# Minibinder substitutions against glycine dehydrogenase

The target was glycine dehydrogenase (aminomethyl-transferring) from Lentihominibacter faecis, possibly a single domain of it.

Target sequence: MISFAFSLLTSFNNSLYAQKEIGKIKGVKAPVFQSANYSEFVVDFNNSGKTIKEINKALLKKGIFGGKDLSKDFPQFAQSALYCVTEIHTKEDIDKLVFALKEVF

Starting binder sequence: SRREEMRRLRELLKRDPEAFFEEMARRFGVSESLTEEVRRMFEEIMENVEELAAEGSDDFDVDEVLLQLVYKLYYVFYLLHLAQNN

Here is the predicted structure of the unmutated complex.
């Protein structure tokens, strides 16, 4: 019970940290908008020069799963992806994702 | 209403975080040590919030983020209350 209570705050903070670090990447916007679920956030790659398919393929070669491509189900989110970051991720896990994303561009 | 109370608590959190945590601890009967741990986590969260706000995300609404944080803090104190009574 106590560890679960604190995990809610860890999840909130990990998601904010990821949004902060991903949004620092040139041509990448995060978050696109506020959501009620702070474990998930939308990242806009339209100004990055690459498609979600290209980005996720490059990440996978580095052993990292990228965000869910939103353009298929929501055409208004061209080259945008849904990321999920929760309490199970460490700061190191998030830093690895950010570093890998920077290398893609 | 609950929404109005959460907005009032958000304004208290903004003006006087110490008073906010004292009120939550009192309201839910949560120990000083657990309350201090929640406050430390809140401070870490606020560092990220402030950086996101400062770096100019067009759609980053600090007041809405804080409102959601207040809802979550309220629930956390409720859960800590339950855990202490087991």
């Amino acid at each position: 019970m106590i560890s679960f209570a604190f995990s809610l705050l860890t999840s909130f903070n990990n998601s904010l940290y990821a949004q902060k670090e991903i949004g620092k990447i040139k041509g990448v916007k995060a978050p696109v908008f506020q959501s009620a679920n702070y474990s998930e956030f939308v990242v806009d790659f339209n100004n990055s020069g690459k498609t979600i398919k290209e980005i996720n393929k490059a990440l996978l070669k580095k052993g990292i799963f990228g965000g869910k491509d939103l353009s298929k189900d929501f055409p208004q989110f061209a080259q945008s992806a849904l990321y999920c970051v929760t309490e199970i991720h460490t700061k190191e896990d998030i830093d690895k994702l950010v570093f890998a994303l920077k290398e893609v561009f | 209403s609950r929404r109005e109370e959460m907005r009032r608590l958000r304004e208290l959190l903004k003006r006087d975080p110490e008073a906010f945590f004292e009120e939550m601890a009192r309201r839910f009967g949560v120990s000083e040590s657990l309350t201090e741990e929640v406050r430390r986590m809140f401070e870490e969260i606020m560092e990220n919030v402030e950086e996101l706000a400062a770096e100019g995300s067009d759609d980053f609404d600090v007041d809405e983020v804080l409102l959601q944080l207040v809802y979550k803090l309220y629930y956390v104190f409720y859960l800590l209350h339950l855990a202490q009574n087991n």

All structures and binding effects described here were computed, and none was measured.

## 1. E37L and V76I

The binder carrying E37L and V76I underperformed its parent, the starting design, in predicted binding. Leu37 in helix 3 still met target Phe6, and Ile76 in helix 4 still met target Ala5, Leu8 and Leu9. Binder Leu80 lost target Phe6 and binder Asp59 lost a backbone hydrogen bond, but neither substitution could be singled out.

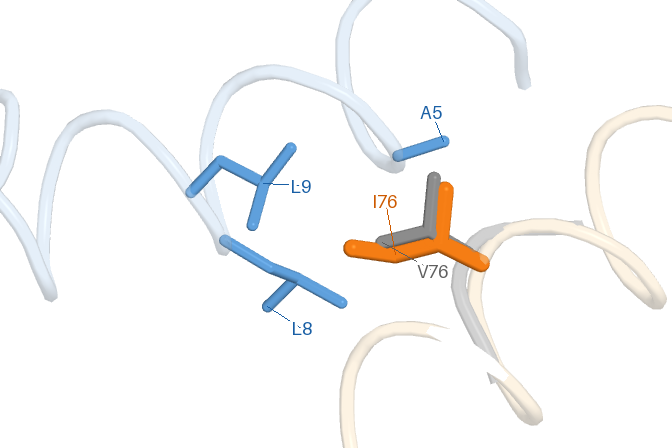
V76I beside target Ala5, Leu8 and Leu9, with the old side chain gray, the new one orange and target residues blue. Dashes in these pictures mark polar contacts in a single prediction; the text goes by what most predictions agree on, which may be fewer bonds.

## 2. E44S and D59A

The E44S/D59A mutant was a stronger predicted binder and became the parent. In helix 3, Ser44 hydrogen-bonded to target Asn13, which glutamate had only grazed. In the loop, Ala59 gave up a salt bridge to target Lys29 but kept contact with Val32 and a backbone hydrogen bond to Gln34. Either substitution could have supplied the gain.

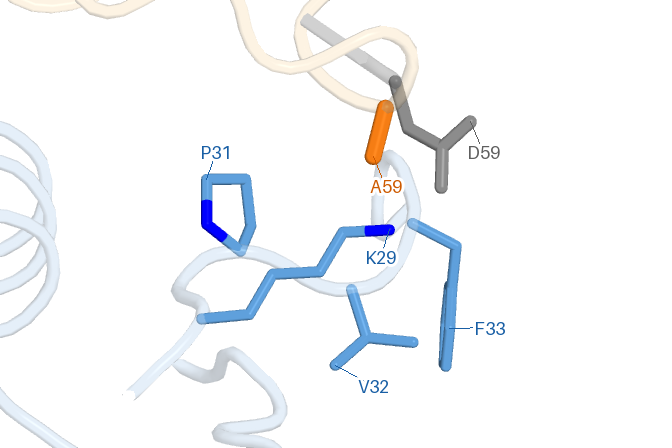
D59A with target Lys29, Pro31, Val32 and Phe33.

## 3. L34V and N48S

Combining L34V and N48S brought a large predicted loss. Both shortened helix 3 side chains. Val34 lost target Ile2 and hardly reached Phe6. Asn48 had hydrogen-bonded to target Asn13 and Lys20 and touched Leu16 and Tyr17, whereas serine retained only Leu16, probably lacking the reach to bridge those polar groups.

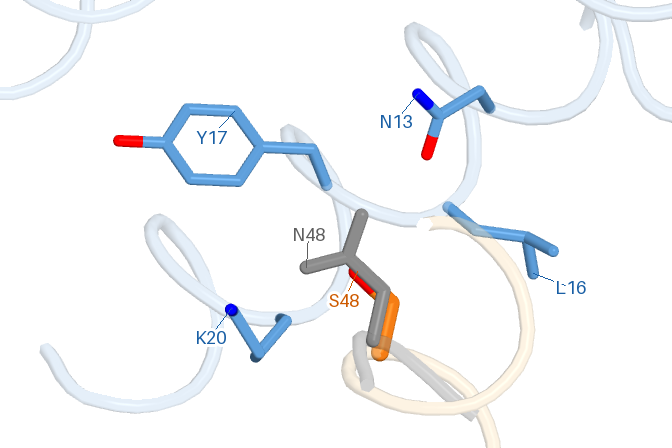
N48S with target Asn13, Leu16, Tyr17 and Lys20.

## 4. Y75E

Mutant Y75E behaved like the parent in the model and was not kept. Glutamate lay against target Leu8 as tyrosine had, suggesting that this helix 4 position did not need an aromatic ring.

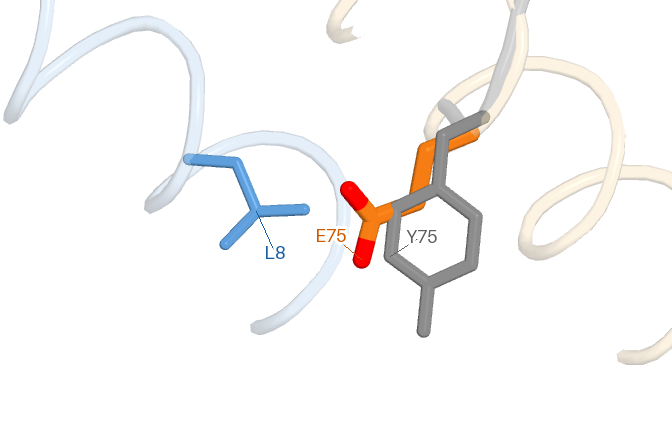
Y75E beside target Leu8.

## 5. Q68N and L69Q

With Q68N and L69Q in helix 4, predicted engagement faded. Asn68 added a hydrogen bond to its existing partner, target Tyr38. Gln69 still touched target Phe12, but a polar amide may have suited that ring less than leucine did. Binder Glu51 also lost its salt bridge to target Lys24.

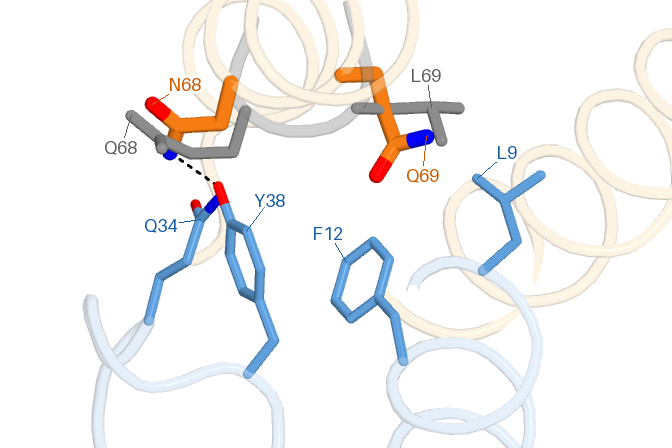
Q68N and L69Q with target Leu9, Phe12, Gln34 and Tyr38.

## 6. L34W and E55T

The binder carrying L34W and E55T matched the parent in predicted binding and was set aside. Trp34 covered the same target residues as leucine, Ile2 and Phe6, while Thr55 lost glutamate's contact with target Lys20. Binder Ser57 gained contacts with target Lys29 and Pro31, without net benefit.

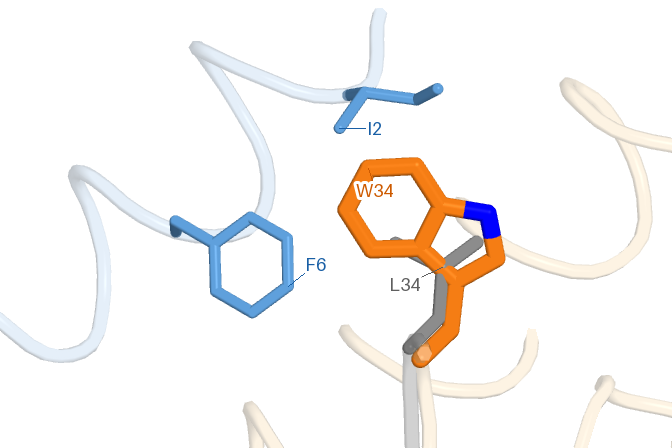
L34W beside target Ile2 and Phe6.

## 7. E55W

The E55W mutant was predicted to be no different from the parent, which stayed. Tryptophan found no stable partner in place of target Lys20, so the original helix 3 contact appeared dispensable.

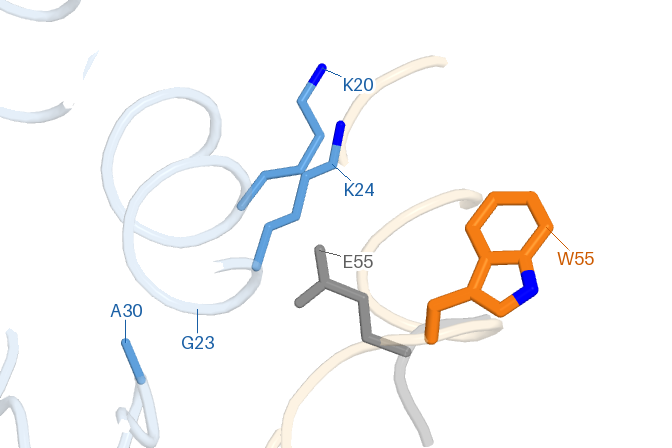
E55W with target Lys20, Gly23, Lys24 and Ala30.

## 8. L52I and D61L

L52I with D61L made no clear difference to modelled binding, and neither was retained. Ile52 in helix 3 kept target Leu16 and Lys20 but lost Gln19, apparently an adequate hydrophobic replacement. In the loop, Asp61 had only brushed target Gln34, and leucine made no lasting contact.

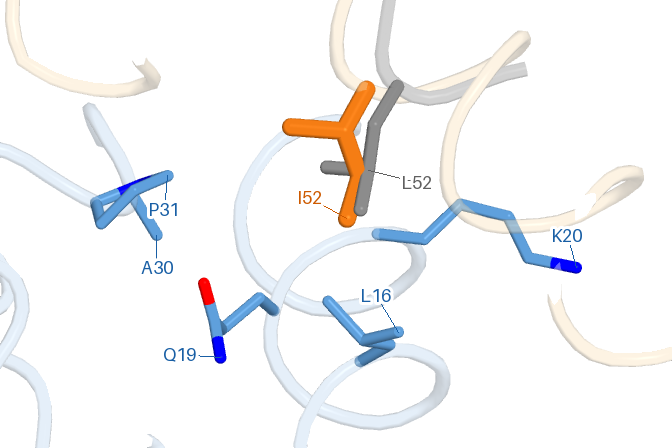
L52I with target Leu16, Gln19, Lys20, Ala30 and Pro31.

## 9. E51N and L73Y

Mutant E51N/L73Y behaved as a compromised binder in the model. Neutral Asn51 still touched target Lys20 but lost the salt bridges to Lys20 and Lys24. Tyr73 kept leucine's contact with target Leu9, while binder Ile45 lost its own. Lost charge pairing or crowding by the ring could have been responsible.

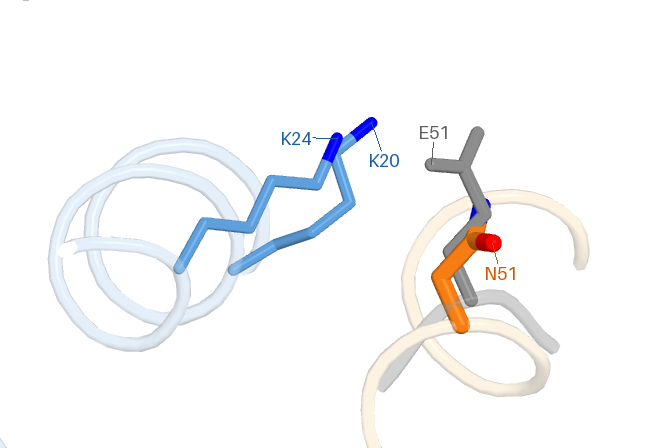
E51N beside target Lys20 and Lys24.

## 10. L52F and L80E

With L52F and L80E, predicted engagement fell sharply. Phe52 kept leucine's partners and added target Pro31. Leu80 in helix 4 had covered target Ile2, Ala5 and Phe6, whereas glutamate only skimmed Phe6. A charge beside this nonpolar patch was a plausible cause, though the bulkier Phe52 could have contributed.

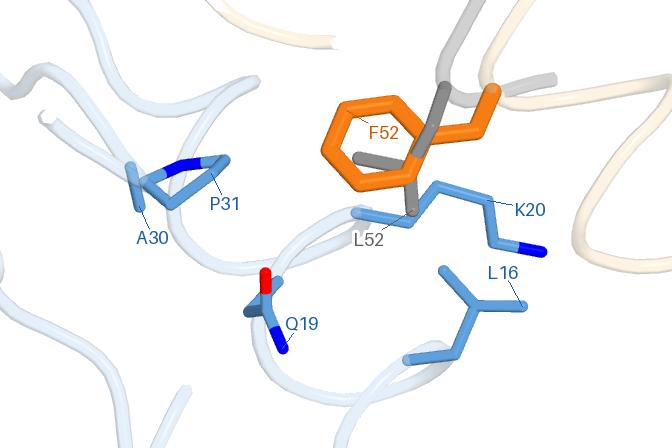
L52F with target Leu16, Gln19, Lys20, Ala30 and Pro31.

## 11. E37M and L69S

The binder carrying E37M and L69S fell far below the parent in predicted binding. Met37 preserved contact with target Phe6. Ser69 scarcely reached target Phe12, and binder Val65 lost that ring too. As in mutant 5, a polar residue at 69 accompanied a loss, but so had a hydrophobic residue at 37 in mutant 1.

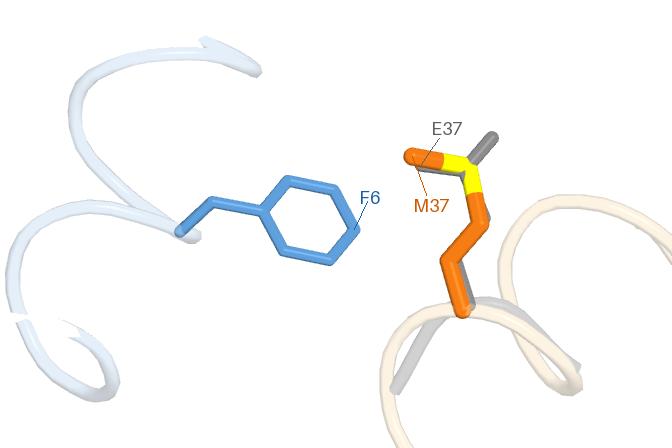
E37M beside target Phe6.

## 12. S44E and A59G

The S44E/A59G mutant was predicted to bind like the parent and was not adopted. Glu44 gave up the hydrogen bond to target Asn13. Gly59 lost target Val32 but bonded to Gln34 through the backbone. This hinted that mutant 2 had owed more to removing Asp59 than to adding Ser44.

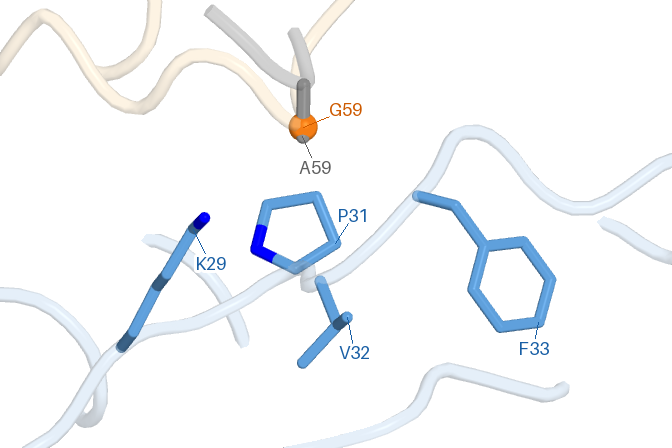
A59G with target Lys29, Pro31, Val32 and Phe33.

## 13. Q68N and K72N

Q68N with K72N left modelled binding about level, so the parent stayed. Gln68 had rested on target Tyr38, and Lys72 on target Leu8, Leu9 and Phe12, while both asparagines made only glancing contacts. These long helix 4 side chains seemed dispensable, which pointed toward L69Q as the problem in mutant 5.

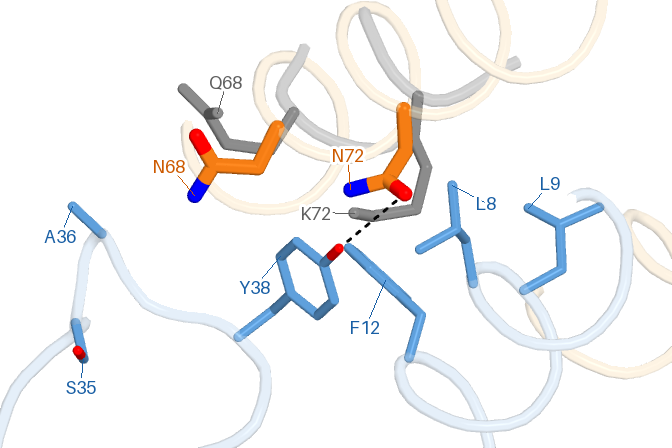
K72N and Q68N with target Leu8, Leu9, Phe12, Ser35, Ala36 and Tyr38.

## 14. S57N

Mutant S57N behaved as an improved binder in the model and became the parent. Serine in the loop had only grazed target Lys29 and Pro31. Asparagine lay against Lys29 and hydrogen-bonded to the backbone of target Ala30 and Pro31. Its longer reach and amide group likely anchored the two loops together.

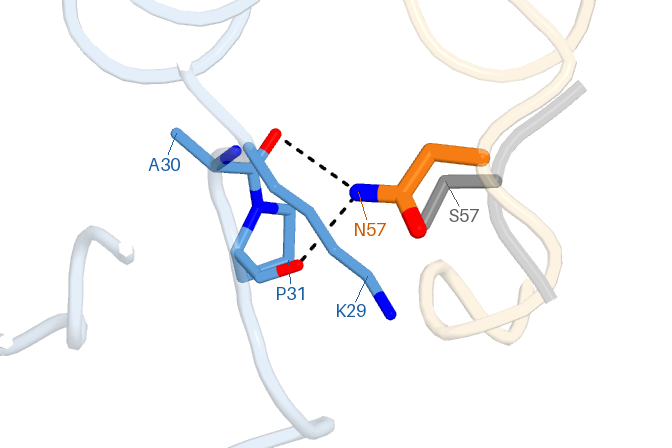
S57N with target Lys29, Ala30 and Pro31.

## 15. K72T and Y75E

With K72T and Y75E, predicted engagement intensified, and both were carried forward. Each position still touched target Leu8, although Thr72 lost lysine's packing and hydrogen bond with target Tyr38. Binder Glu51 no longer sat close to the like-charged target Glu21. Y75E alone had been neutral in an earlier parent, suggesting a role for K72T or the pairing, but the local contacts did not explain the gain.

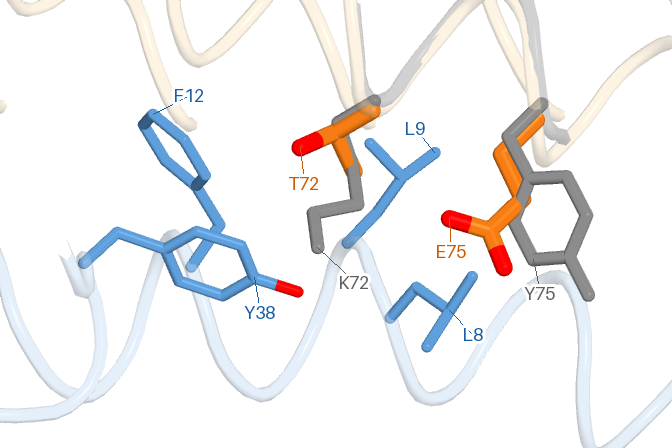
K72T and Y75E with target Leu8, Leu9, Phe12 and Tyr38.

## 16. A59W and T72Y

The binder carrying A59W and T72Y greatly underperformed the parent in predicted binding. Tyr72 added target Phe12 and Tyr38 to its Leu8 contact. Trp59 traded target Val32 for Lys29 and Pro31, while binder Asn57 lost Lys29 and its hydrogen bond to Ala30. The indole may have displaced that anchor, though Tyr72 could not be excluded.

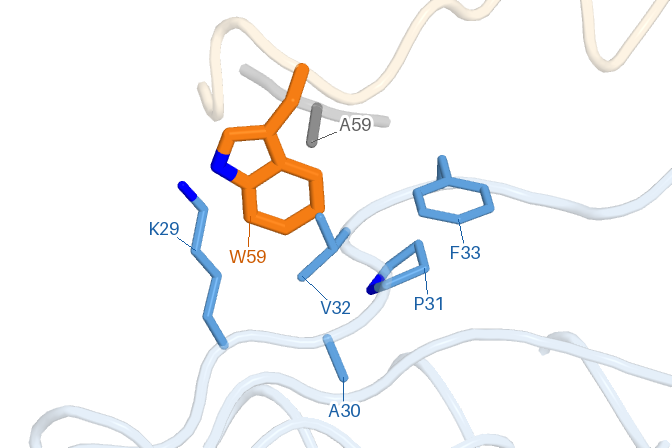
A59W with target Lys29, Ala30, Pro31, Val32 and Phe33.

## 17. L34V and M41N

The L34V/M41N mutant was comparable to the parent in predicted binding and was not kept. Val34 still met target Phe6, while Asn41 retained target Leu9 but lost methionine's contacts with Phe6 and Thr10. Tolerance of valine here made N48S the likelier cause of the loss in mutant 3.

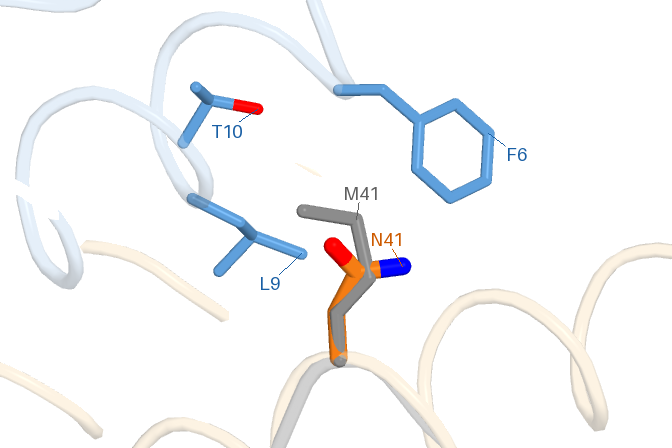
M41N with target Phe6, Leu9 and Thr10.

## 18. L79T and L80V

L79T with L80V produced no clear predicted change, and the parent stood. Thr79 kept target Ala5 but lost Phe4, and Val80 lost target Ile2 and Phe6, merely brushing Ala5. Since this reduced packing was tolerated, any harm from L80E in mutant 10 probably came from its charge.

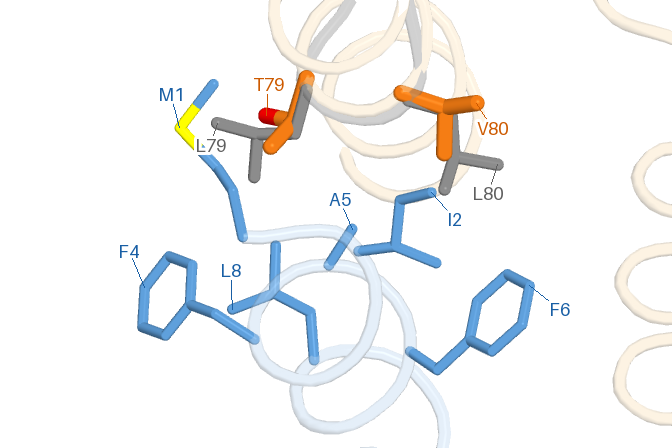
L79T and L80V with target Met1, Ile2, Phe4, Ala5, Phe6 and Leu8.

## Final design and target preferences

Mutant 15 was the best overall, carrying E44S, S57N, D59A, K72T and Y75E. Its predicted binding was far better than that of the starting design, with a confidently modelled interface.

Final binder sequence: SRREEMRRLRELLKRDPEAFFEEMARRFGVSESLTEEVRRMFESIMENVEELAAEGNDAFDVDEVLLQLVYTLYEVFYLLHLAQNN

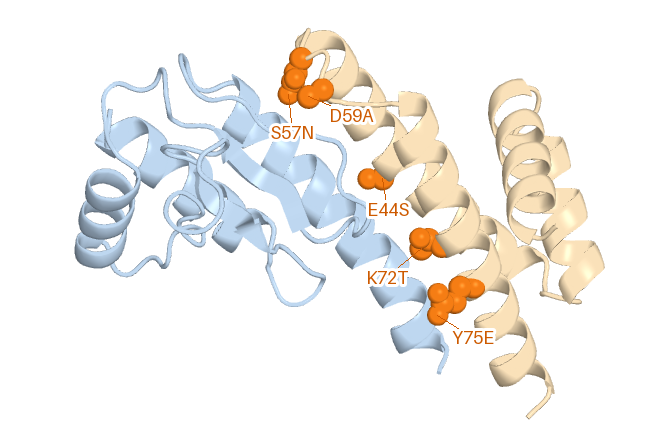
The final complex, with the target pale blue, the binder pale orange and side chains that differ from the start as orange spheres.

The predictions favored hydrophobic coverage of the target's helical face, with binder Leu69 on Phe12, Ile45 and Leu73 on Leu9, Val76 on Ala5, Leu8 and Leu9, and Leu52 on Leu16. They also favored well-placed polar groups: binder Asn48 bridging target Asn13 and Lys20, acidic Glu51 beside target Lys20, and Asn57 bonding to the backbone of target Ala30 and Pro31. Only Asn57's benefit was isolated by a single substitution.

Small residues suited binder position 59, and Thr72 suited Glu75 as a pair, while positions 34, 41, 55, 61 and 79 tolerated change. On the evidence of double mutants, the predictions argued against shortening Asn48, neutralizing Glu51, making position 69 polar, charging position 80, or placing large aromatics at 59 and 72 together.